Scientist: The target is a cell wall galactomannoprotein from Penicillium.

Target sequence: MQFKLSTIVGLLAVASPALAVDAVSRIDGFTVLAKDVQTTANSIELTNALSKASDTIDRFYKLHNAERLAKNDLARKGEALAADQQQAACNSFTNYASAATDMLNTVKEKQVDVELVGKGYQMAAHLRALEGVNDDFADLLTELLAPSCGSSLADTIKDLDKLLTSTKKAYTYGLP

Starting minibinder: SARRRRRRERRREDAEEILQQMQANPDDGDDNRDLFQLFFNIADDDDDDPELWYLLYDYLFSQ

Predicted complex (target, then binder):
């Protein structure tokens, strides 16, 4: 199934309800998508690697595109969150970071199989896209949520960014 | 700020690597269509950086 058609429809739908953005709901959606990527990546074995790496990459696109759209929507609004909403979003991001950590470790664990079927460069490209969106989303969250969860959020962002960069580099430069 | 500049530099590097991968794998049409979408998303997210659009233009008209 091609994500590009689904992405176009998703963009149009998001543009229609520009006034209704829920950070908690969006971040909880990232968690679901990250777990979906992790599960699909975990099923990669040499005997199925071409199809399963492709499936994993498709789901990876869904994740970072959801982050990209959420960042754009929240940045456009520019509204402060209430303190209870800030704390709920912090908790949601912590859950996402945990799921994303599991996802990235699994994707890194499967690198040899992905590279052997010629999908390493495509995986690297999606990791680069996720890195960029994560940088932007993390900056936005730091500004929106710092009053309620500053140091805890900063540590979570830092740890996730380090793992993401490490995973990106693994796929960019390959094994010796 | 300095942090914002470093993040923009990282984004540009990442976008340039995607483009280089597309150029290195010209026979993978479906994969390159996917990579093109990724590059477009990155370039569209940074309205203040026209360099990425120039790079895309050069790629499209060098094919």
């Amino acid at each position: 199934m091609q994500f590009k058609l689904s992405t176009i429809v998703g963009l149009l739908a998001v543009a229609s309800p520009a006034l209704a953005v829920d950070a908690v709901s969006r971040i909880d959606g990232f968690t679901v998508l990250a777990k979906d990527v992790q599960t699909t990546a975990n099923s990669i074995e040499l005997t199925n690697a071409l199809s399963k790496a492709s499936d994993t990459i498709d789901r990876f696109y869904k994740l970072h595109n959801a982050e990209r759209l959420a960042k754009n929507d929240l940045a456009r609004k520019g509204e402060a969150l209430a303190a209870d909403q800030q704390q709920a979003a912090c908790n949601s991001f912590t859950n996402y970071a945990s799921a994303a950590t599991d996802m990235l470790n699994t994707v890194k664990e499967k690198q040899v199989d992905v590279e052997l079927v010629g999908k390493g460069y495509q995986m690297a490209a999606h990791l680069r896209a996720l890195e960029g969106v994560n940088d932007d989303f993390a900056d936005l969250l730091t500004e929106l949520l710092a009053p309620s969860c500053g140091s805890s959020l900063a540590d979570t962002i830092k740890d996730l960014d380090k793992l993401l960069t490490s995973t990106k580099k693994a796929y960019t430069y390959g094994l010796p | 700020s300095a942090r914002r500049r470093r993040r923009r530099e990282r984004r540009r590097e990442d976008a340039e690597e995607i483009l280089q991968q597309m150029q290195a794998n010209p026979d993978d049409g479906d994969d390159n269509r996917d990579l093109f979408q990724l590059f477009f998303n990155i370039a569209d997210d940074d309205d203040d950086d026209p360099e990425l659009w120039y790079l895309l233009y050069d790629y499209l008209f060098s094919q």

Colleague: All the structures and binding effects discussed here are computed predictions, not measurements.

Scientist: The first round puts N41D into the binder. Summarise the predicted consequence for binding.

Colleague: Reduced binding is predicted, so the starting design remains the current lead. N41, in the binder's second helix, rests against target R68. An aspartate might seem a natural partner for that arginine, but the variant has no reliable bound model, so the contacts cannot explain the decline.

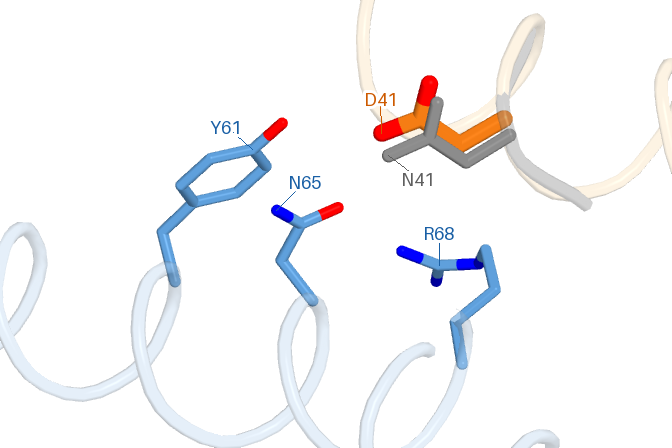
N41D near target Y61, N65 and R68, with the old side chain gray, the new one orange and target residues blue. In every panel, a dashed line is a polar contact in that particular model; the text goes by what most predictions agree on, which may be fewer bonds.

Scientist: Would passing over N25H mean missing a better binder?

Colleague: No, it is predicted to bind about as well as the current lead, which stays. Asparagine and histidine at this binder loop position both lie against target Y121. Elsewhere, binder R7 eases away from target D139, and binder I18 from target R128.

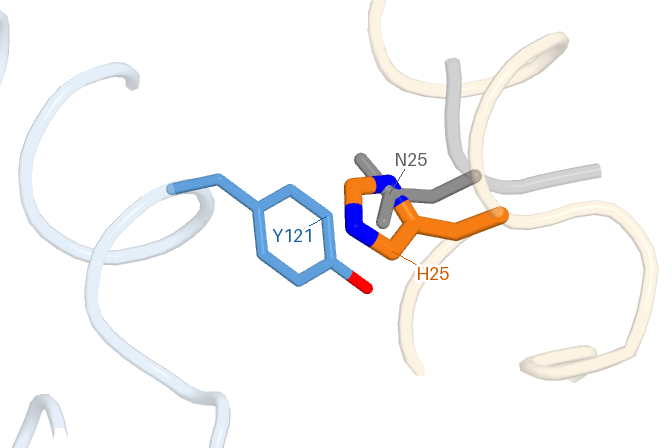
N25H beside target Y121.

Scientist: Classify the effect of D31G on affinity: enhancing, neutral or detrimental?

Colleague: Enhancing, by prediction, and it becomes the current lead. D31, in the binder's second helix, forms a salt bridge with target K119, hydrogen-bonds to target Y121 and presses against Y121 and Q122. Glycine only grazes those last two. Meanwhile binder R7 gains a salt bridge to target D136 and binder D45 a hydrogen bond to target N72, although binder R10 and D14 each give up a salt bridge. Removing the side chain may let the binder settle more favorably overall.

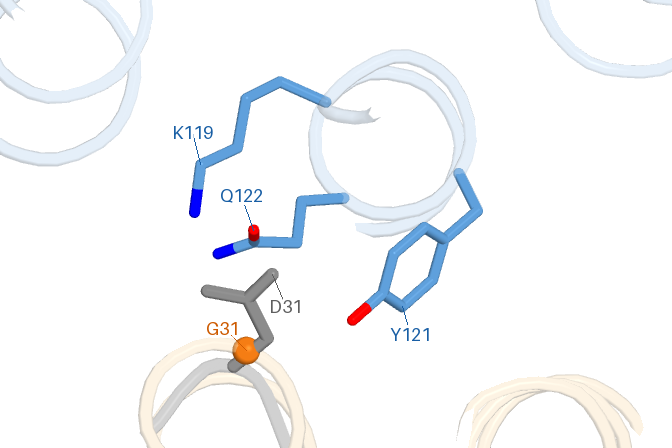
D31G with target K119, Y121 and Q122.

Scientist: Is the R10K variant affinity-enhancing, affinity-reducing or neutral?

Colleague: Strongly affinity-reducing in the prediction, so R10 stays. From the binder's first helix, this arginine forms salt bridges with target E131 and D135. With lysine, no dependable binding arrangement emerges. Both residues are positive, which suggests that arginine's reach or its broad hydrogen-bonding tip matters beyond charge.

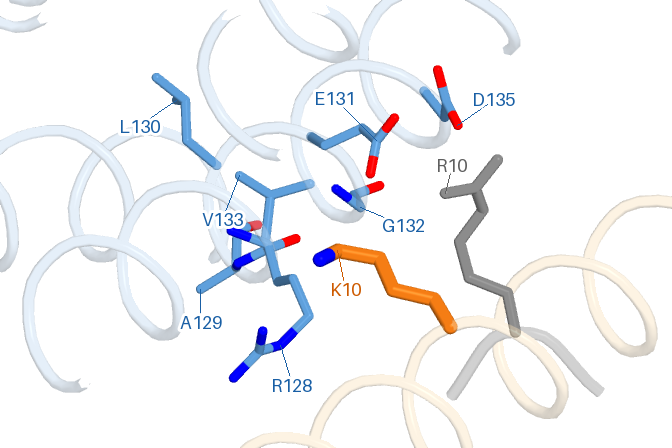
R10K laid onto the earlier design's pose, near target E131, G132 and D135.

Scientist: The next round returns to N25H, now with G31 present. Does it improve affinity?

Colleague: Yes, predicted affinity improves, and H25 joins the current lead. It lies against target Y121 as asparagine does, while binder Q21 loses its contact with that ring and binder R10 its salt bridge to target D135. Those contacts don't explain the gain, but the same substitution evidently can fare differently once another position changes.

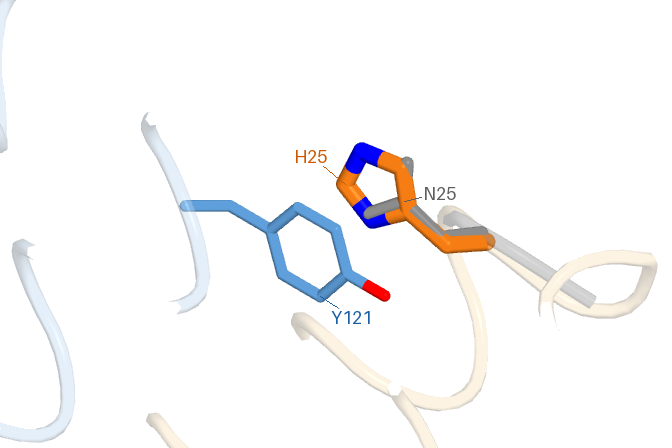
N25H next to target Y121.

Scientist: Do R3N, R10H, L38N and D45W together weaken or strengthen the association?

Colleague: They greatly weaken the predicted association, and none is kept. In the current lead, binder R3 pairs with target E143, while binder R10 only brushes the surface. Binder L38 nestles against target Y61, A125 and H126, and binder D45 bonds with target R68 and N72. The variant cannot be placed with confidence. Lost charge pairs and a polar group in a hydrophobic contact are plausible causes, but no single substitution can be blamed.

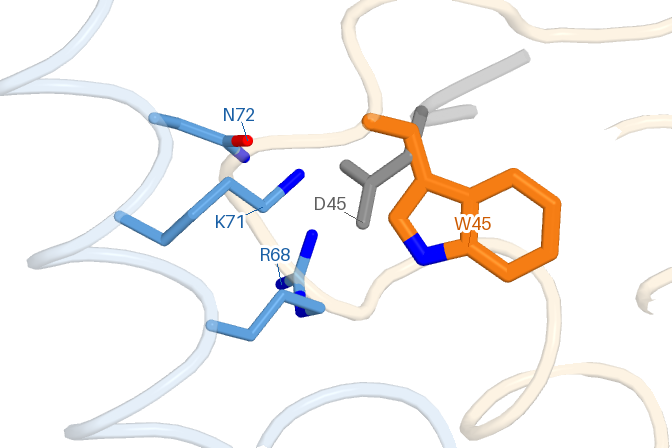
D45W laid onto the earlier design's pose, with target R68, K71 and N72.

Scientist: Summarise what D14T, D28S, L35H and N41Q together do to binding.

Colleague: Predicted binding is greatly reduced, and the current lead stands. Beforehand, binder D28 hydrogen-bonds to target Y121, and binder L35 sits against target Y121, Q122 and A125. Binder N41 engages target Y61 and R68, while binder D14 hardly reaches target R128. Afterwards there is no trustworthy model of the complex. Disturbing the patch around Y121 may contribute, though this round doesn't isolate it.

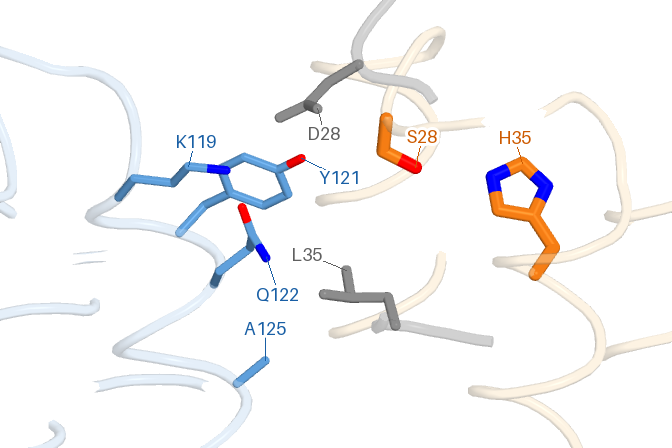
L35H and D28S laid onto the earlier design's pose, near target K119, Y121, Q122 and A125.

Scientist: If I drop R7F from the panel, do I miss a better binder?

Colleague: No, drop it; predicted binding declines. R7, in the binder's first helix, forms salt bridges with target D136 and D139. Phenylalanine touches target D136 and L140 but cannot pair with a charge. Neighboring binder arginines pick up contacts, apparently too little to make up for placing a nonpolar ring on an acidic patch.

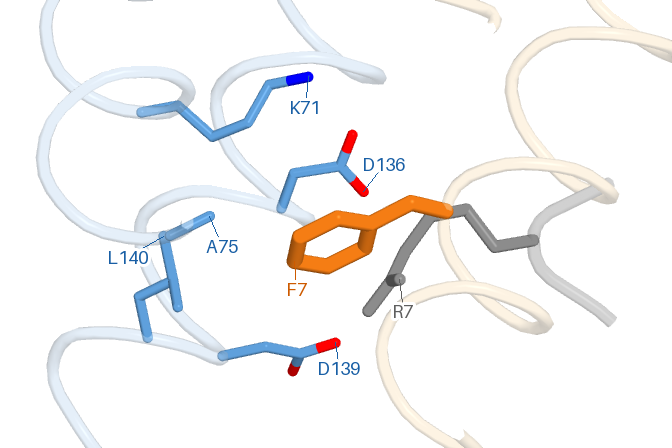
R7F with target D136, D139 and L140.

Scientist: Classify the combined effect of R11N, D30E, Q37R and N41T: enhancing, neutral or detrimental?

Colleague: Enhancing for predicted affinity, and all four enter the current lead. Binder position 11 goes from a faint touch on target D136 to no stable contact. In the second helix, E30 reaches target K119 for a salt bridge that the shorter D30 lacks. R37 keeps glutamine's contact with target Y61 and adds a salt bridge to target D58. T41 preserves asparagine's hydrogen bond to target Y61 and contact with R68, and also fits against target Y61 and H64.

Some contacts elsewhere shift, with binder L38 trading target Y61 for A129. Better charge pairing and a closer fit probably help, but the credit belongs to the set.

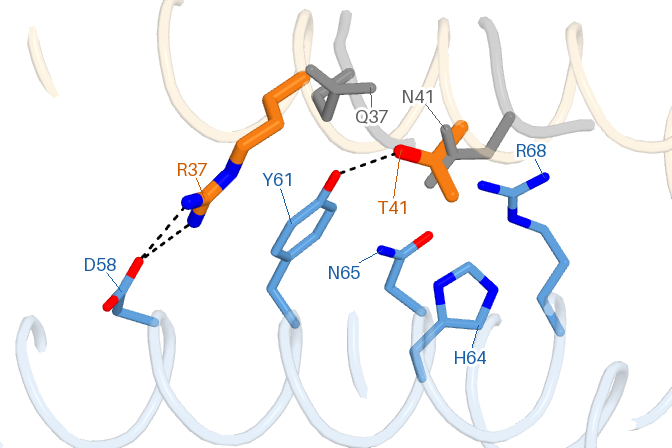
N41T and Q37R with target D58, Y61, H64 and R68.

Scientist: Would you class D14H as affinity-enhancing, affinity-reducing or neutral?

Colleague: Neutral in the prediction, so it isn't adopted. D14, in the binder's first helix, leans on target R128. Histidine keeps that contact, touches target A129 and hydrogen-bonds to the backbone of target A125, while binder E13 gains a salt bridge to R128. The added contacts bring no clear benefit.

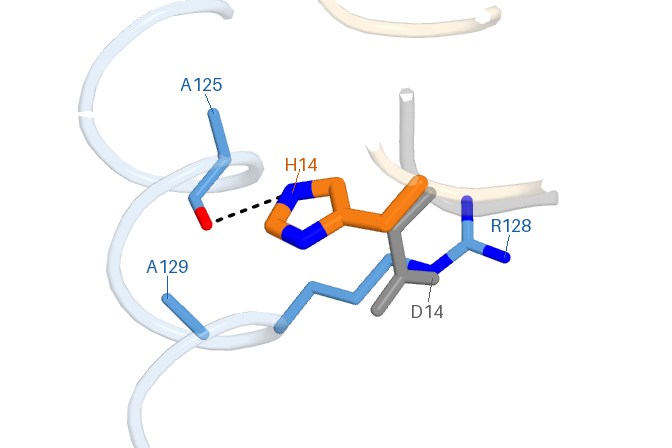
D14H with target A125, R128 and A129.

Scientist: Tell me whether R10G improves affinity for the target.

Colleague: No, computed affinity drops, and R10 stays. In the current lead, it lies over target G132, hydrogen-bonds to that residue's backbone and pairs with target D136. Glycine holds no lasting contact, and binder R3, D14 and L38 each lose some packing too. As with lysine, the loss of arginine's particular contacts is a likely cause; glycine may also loosen the helix.

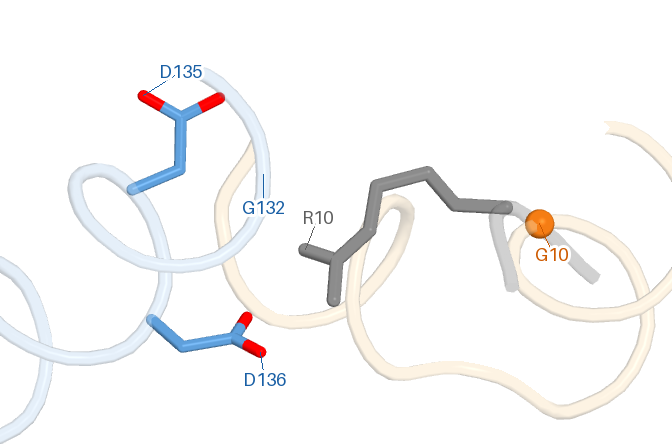
R10G with target G132, D135 and D136.

Scientist: Does Q21A weaken or strengthen the association?

Colleague: It is predicted to do neither, so the current lead keeps Q21. Glutamine and alanine at this first-helix position both touch target Y121, suggesting that the amide end adds little.

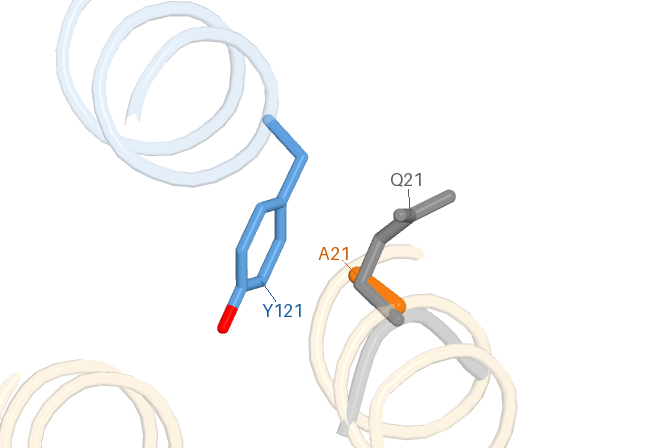
Q21A beside target Y121.

Scientist: Summarise the binding consequence of combining R3N, R10A, E30D and G31A.

Colleague: Sharply reduced binding is predicted, and the set is discarded. In the current lead, binder R3, R10 and E30 form salt bridges with target E143, D136 and K119 respectively, while binder G31 skims target K119, Y121 and Q122. The variant has no convincing bound position. Losing R10 fits the earlier single substitutions, but the other changes could matter as well.

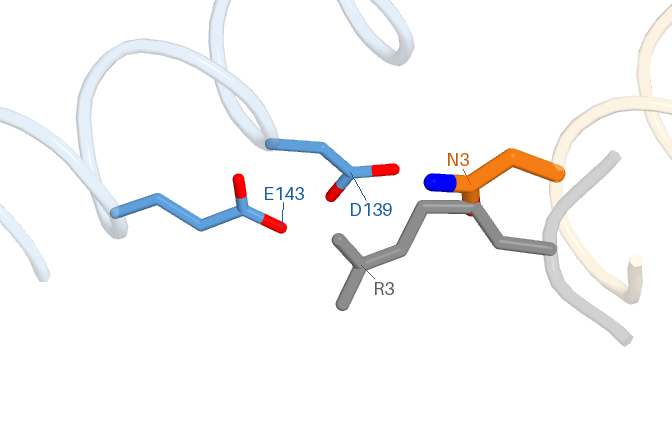
R3N laid onto the earlier design's pose, near target D139 and E143.

Scientist: Would leaving out D45S cost me a better binder?

Colleague: No, modelled binding is about the same, and D45 remains. In the binder's second helix, it touches target R68, pairs with target K71 and hydrogen-bonds to target N72, but also sits near the negative target D136. Serine makes no persistent contact. Perhaps the lost attraction and the relieved repulsion roughly cancel.

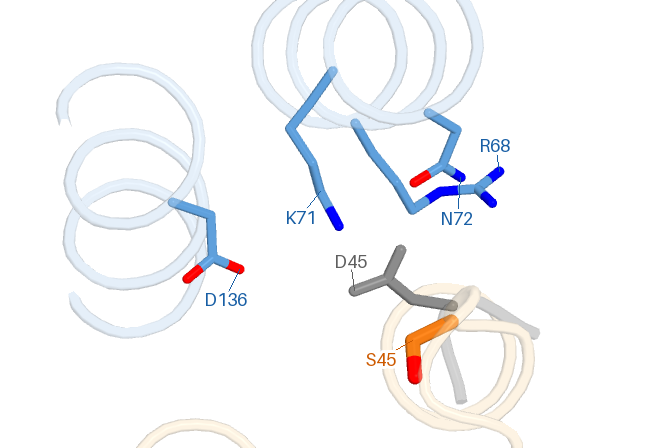
D45S with target R68, K71, N72 and D136.

Scientist: Are R10G, D14R, Q21N and H25F together enhancing, neutral or detrimental?

Colleague: Severely detrimental to predicted affinity, so none carries forward. The original binder residues meet target G132 and D136 through R10, target R128 through D14, and target Y121 through Q21 and H25. No reliable complex is modelled for the variant. R10G is unfavorable alone, and D14R could bring like charges together at R128, but their shares are unknown.

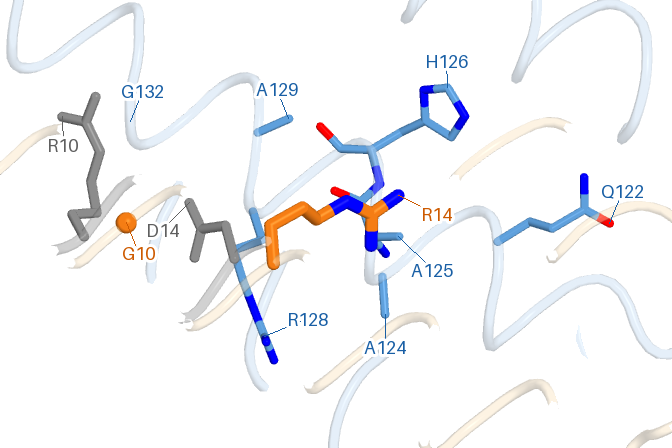
R10G and D14R laid onto the earlier design's pose, near target A125, R128, A129 and G132.

Scientist: Classify H25I as affinity-enhancing, affinity-reducing or neutral.

Colleague: It is predicted to reduce affinity by a wide margin, so H25 stays. Isoleucine still contacts target Y121, but binder D28 loses its hydrogen bond to that tyrosine. Binder L38 also parts from target A129, and binder T41 from target H64. Unlike asparagine or histidine, isoleucine is nonpolar and branches next to the backbone, which might shift the loop and the adjoining helix.

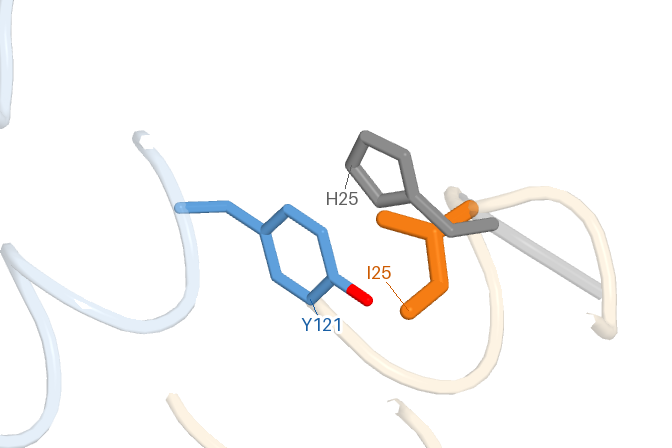
H25I beside target Y121.

Scientist: Does the combination of D28P, E30N, D34N and R37K improve affinity?

Colleague: No, predicted affinity falls steeply, and the current lead is unchanged. The binder sits differently on the target. Its positions 28, 30 and 34 lose their respective bonds to target Y121, K119, and the Q122 and H126 pair. Binder K37 meets target T172, whereas R37 engages target D58 and Y61. Collectively, the original polar residues may set the binder's orientation.

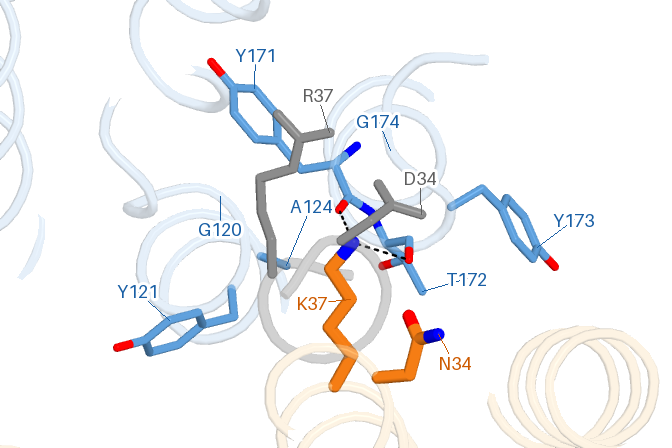
R37K and D34N with the old binder laid onto the new pose, near target Y121, Y171, T172 and Y173.

Scientist: Does D34P strengthen or weaken the association?

Colleague: It weakens the modelled association greatly and is not kept. D34, in the binder's second helix, hydrogen-bonds to target Q122 and H126. With proline, the binder's placement becomes uncertain. Proline cannot make those side-chain bonds and tends to disrupt helices, so either effect could be responsible.

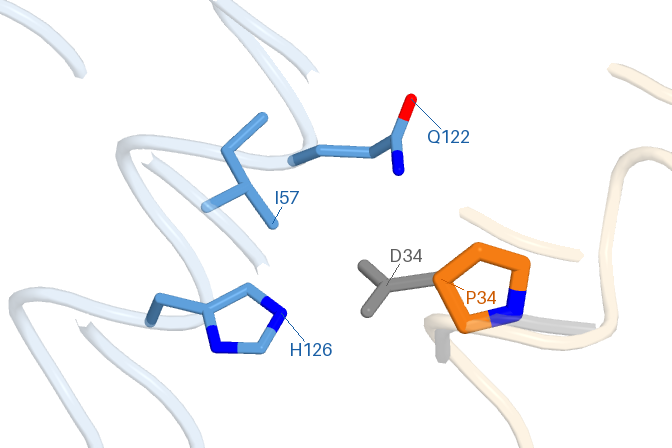
D34P laid onto the earlier design's pose, near target I57, Q122 and H126.

Scientist: Which design is best overall?

Colleague: The one carrying D31G, N25H, R11N, D30E, Q37R and N41T. It is predicted to bind far better than the start, with a confidently modelled interface.

Final sequence: SARRRRRRERNREDAEEILQQMQAHPDDGEGNRDLFRLFFTIADDDDDDPELWYLLYDYLFSQ

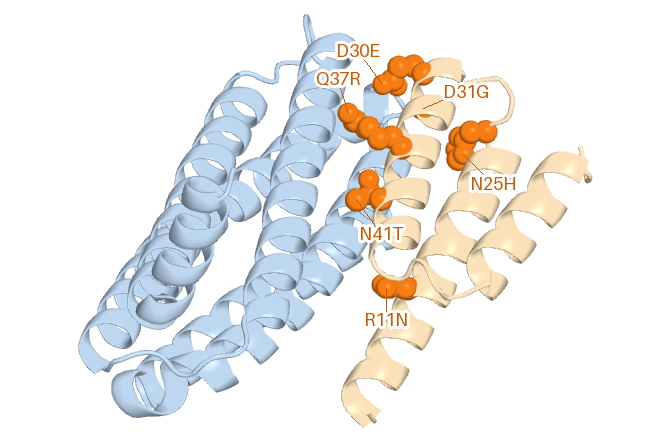
The whole final complex, with the target pale blue, the binder pale orange and side chains that differ from the start as orange spheres.

Scientist: What does this target want from a binder?

Colleague: The predictions favor arginines along the binder's first helix, facing target D136, D139 and E143. The clearest cases are R7, where phenylalanine does worse, and R10, which even lysine fails to replace.

Around target Y121, they favor a binder with glycine at 31 and, alongside it, histidine at 25, while D28 supplies a hydrogen bond and L35 a hydrophobic contact. Along the second helix, the favored design has D34 bonding to target Q122 and H126, and nonpolar L38 against target A125, H126 and A129. It also has acidic E30 facing target K119, basic R37 facing target D58, and small, polar T41 by target Y61, though those three are supported only as a group with R11N.

Binder positions 14, 21 and 45 each tolerate the single substitution tried. The predictions argue against isoleucine at 25, proline at 34, aspartate at 41, and replacing several of the anchoring residues at once.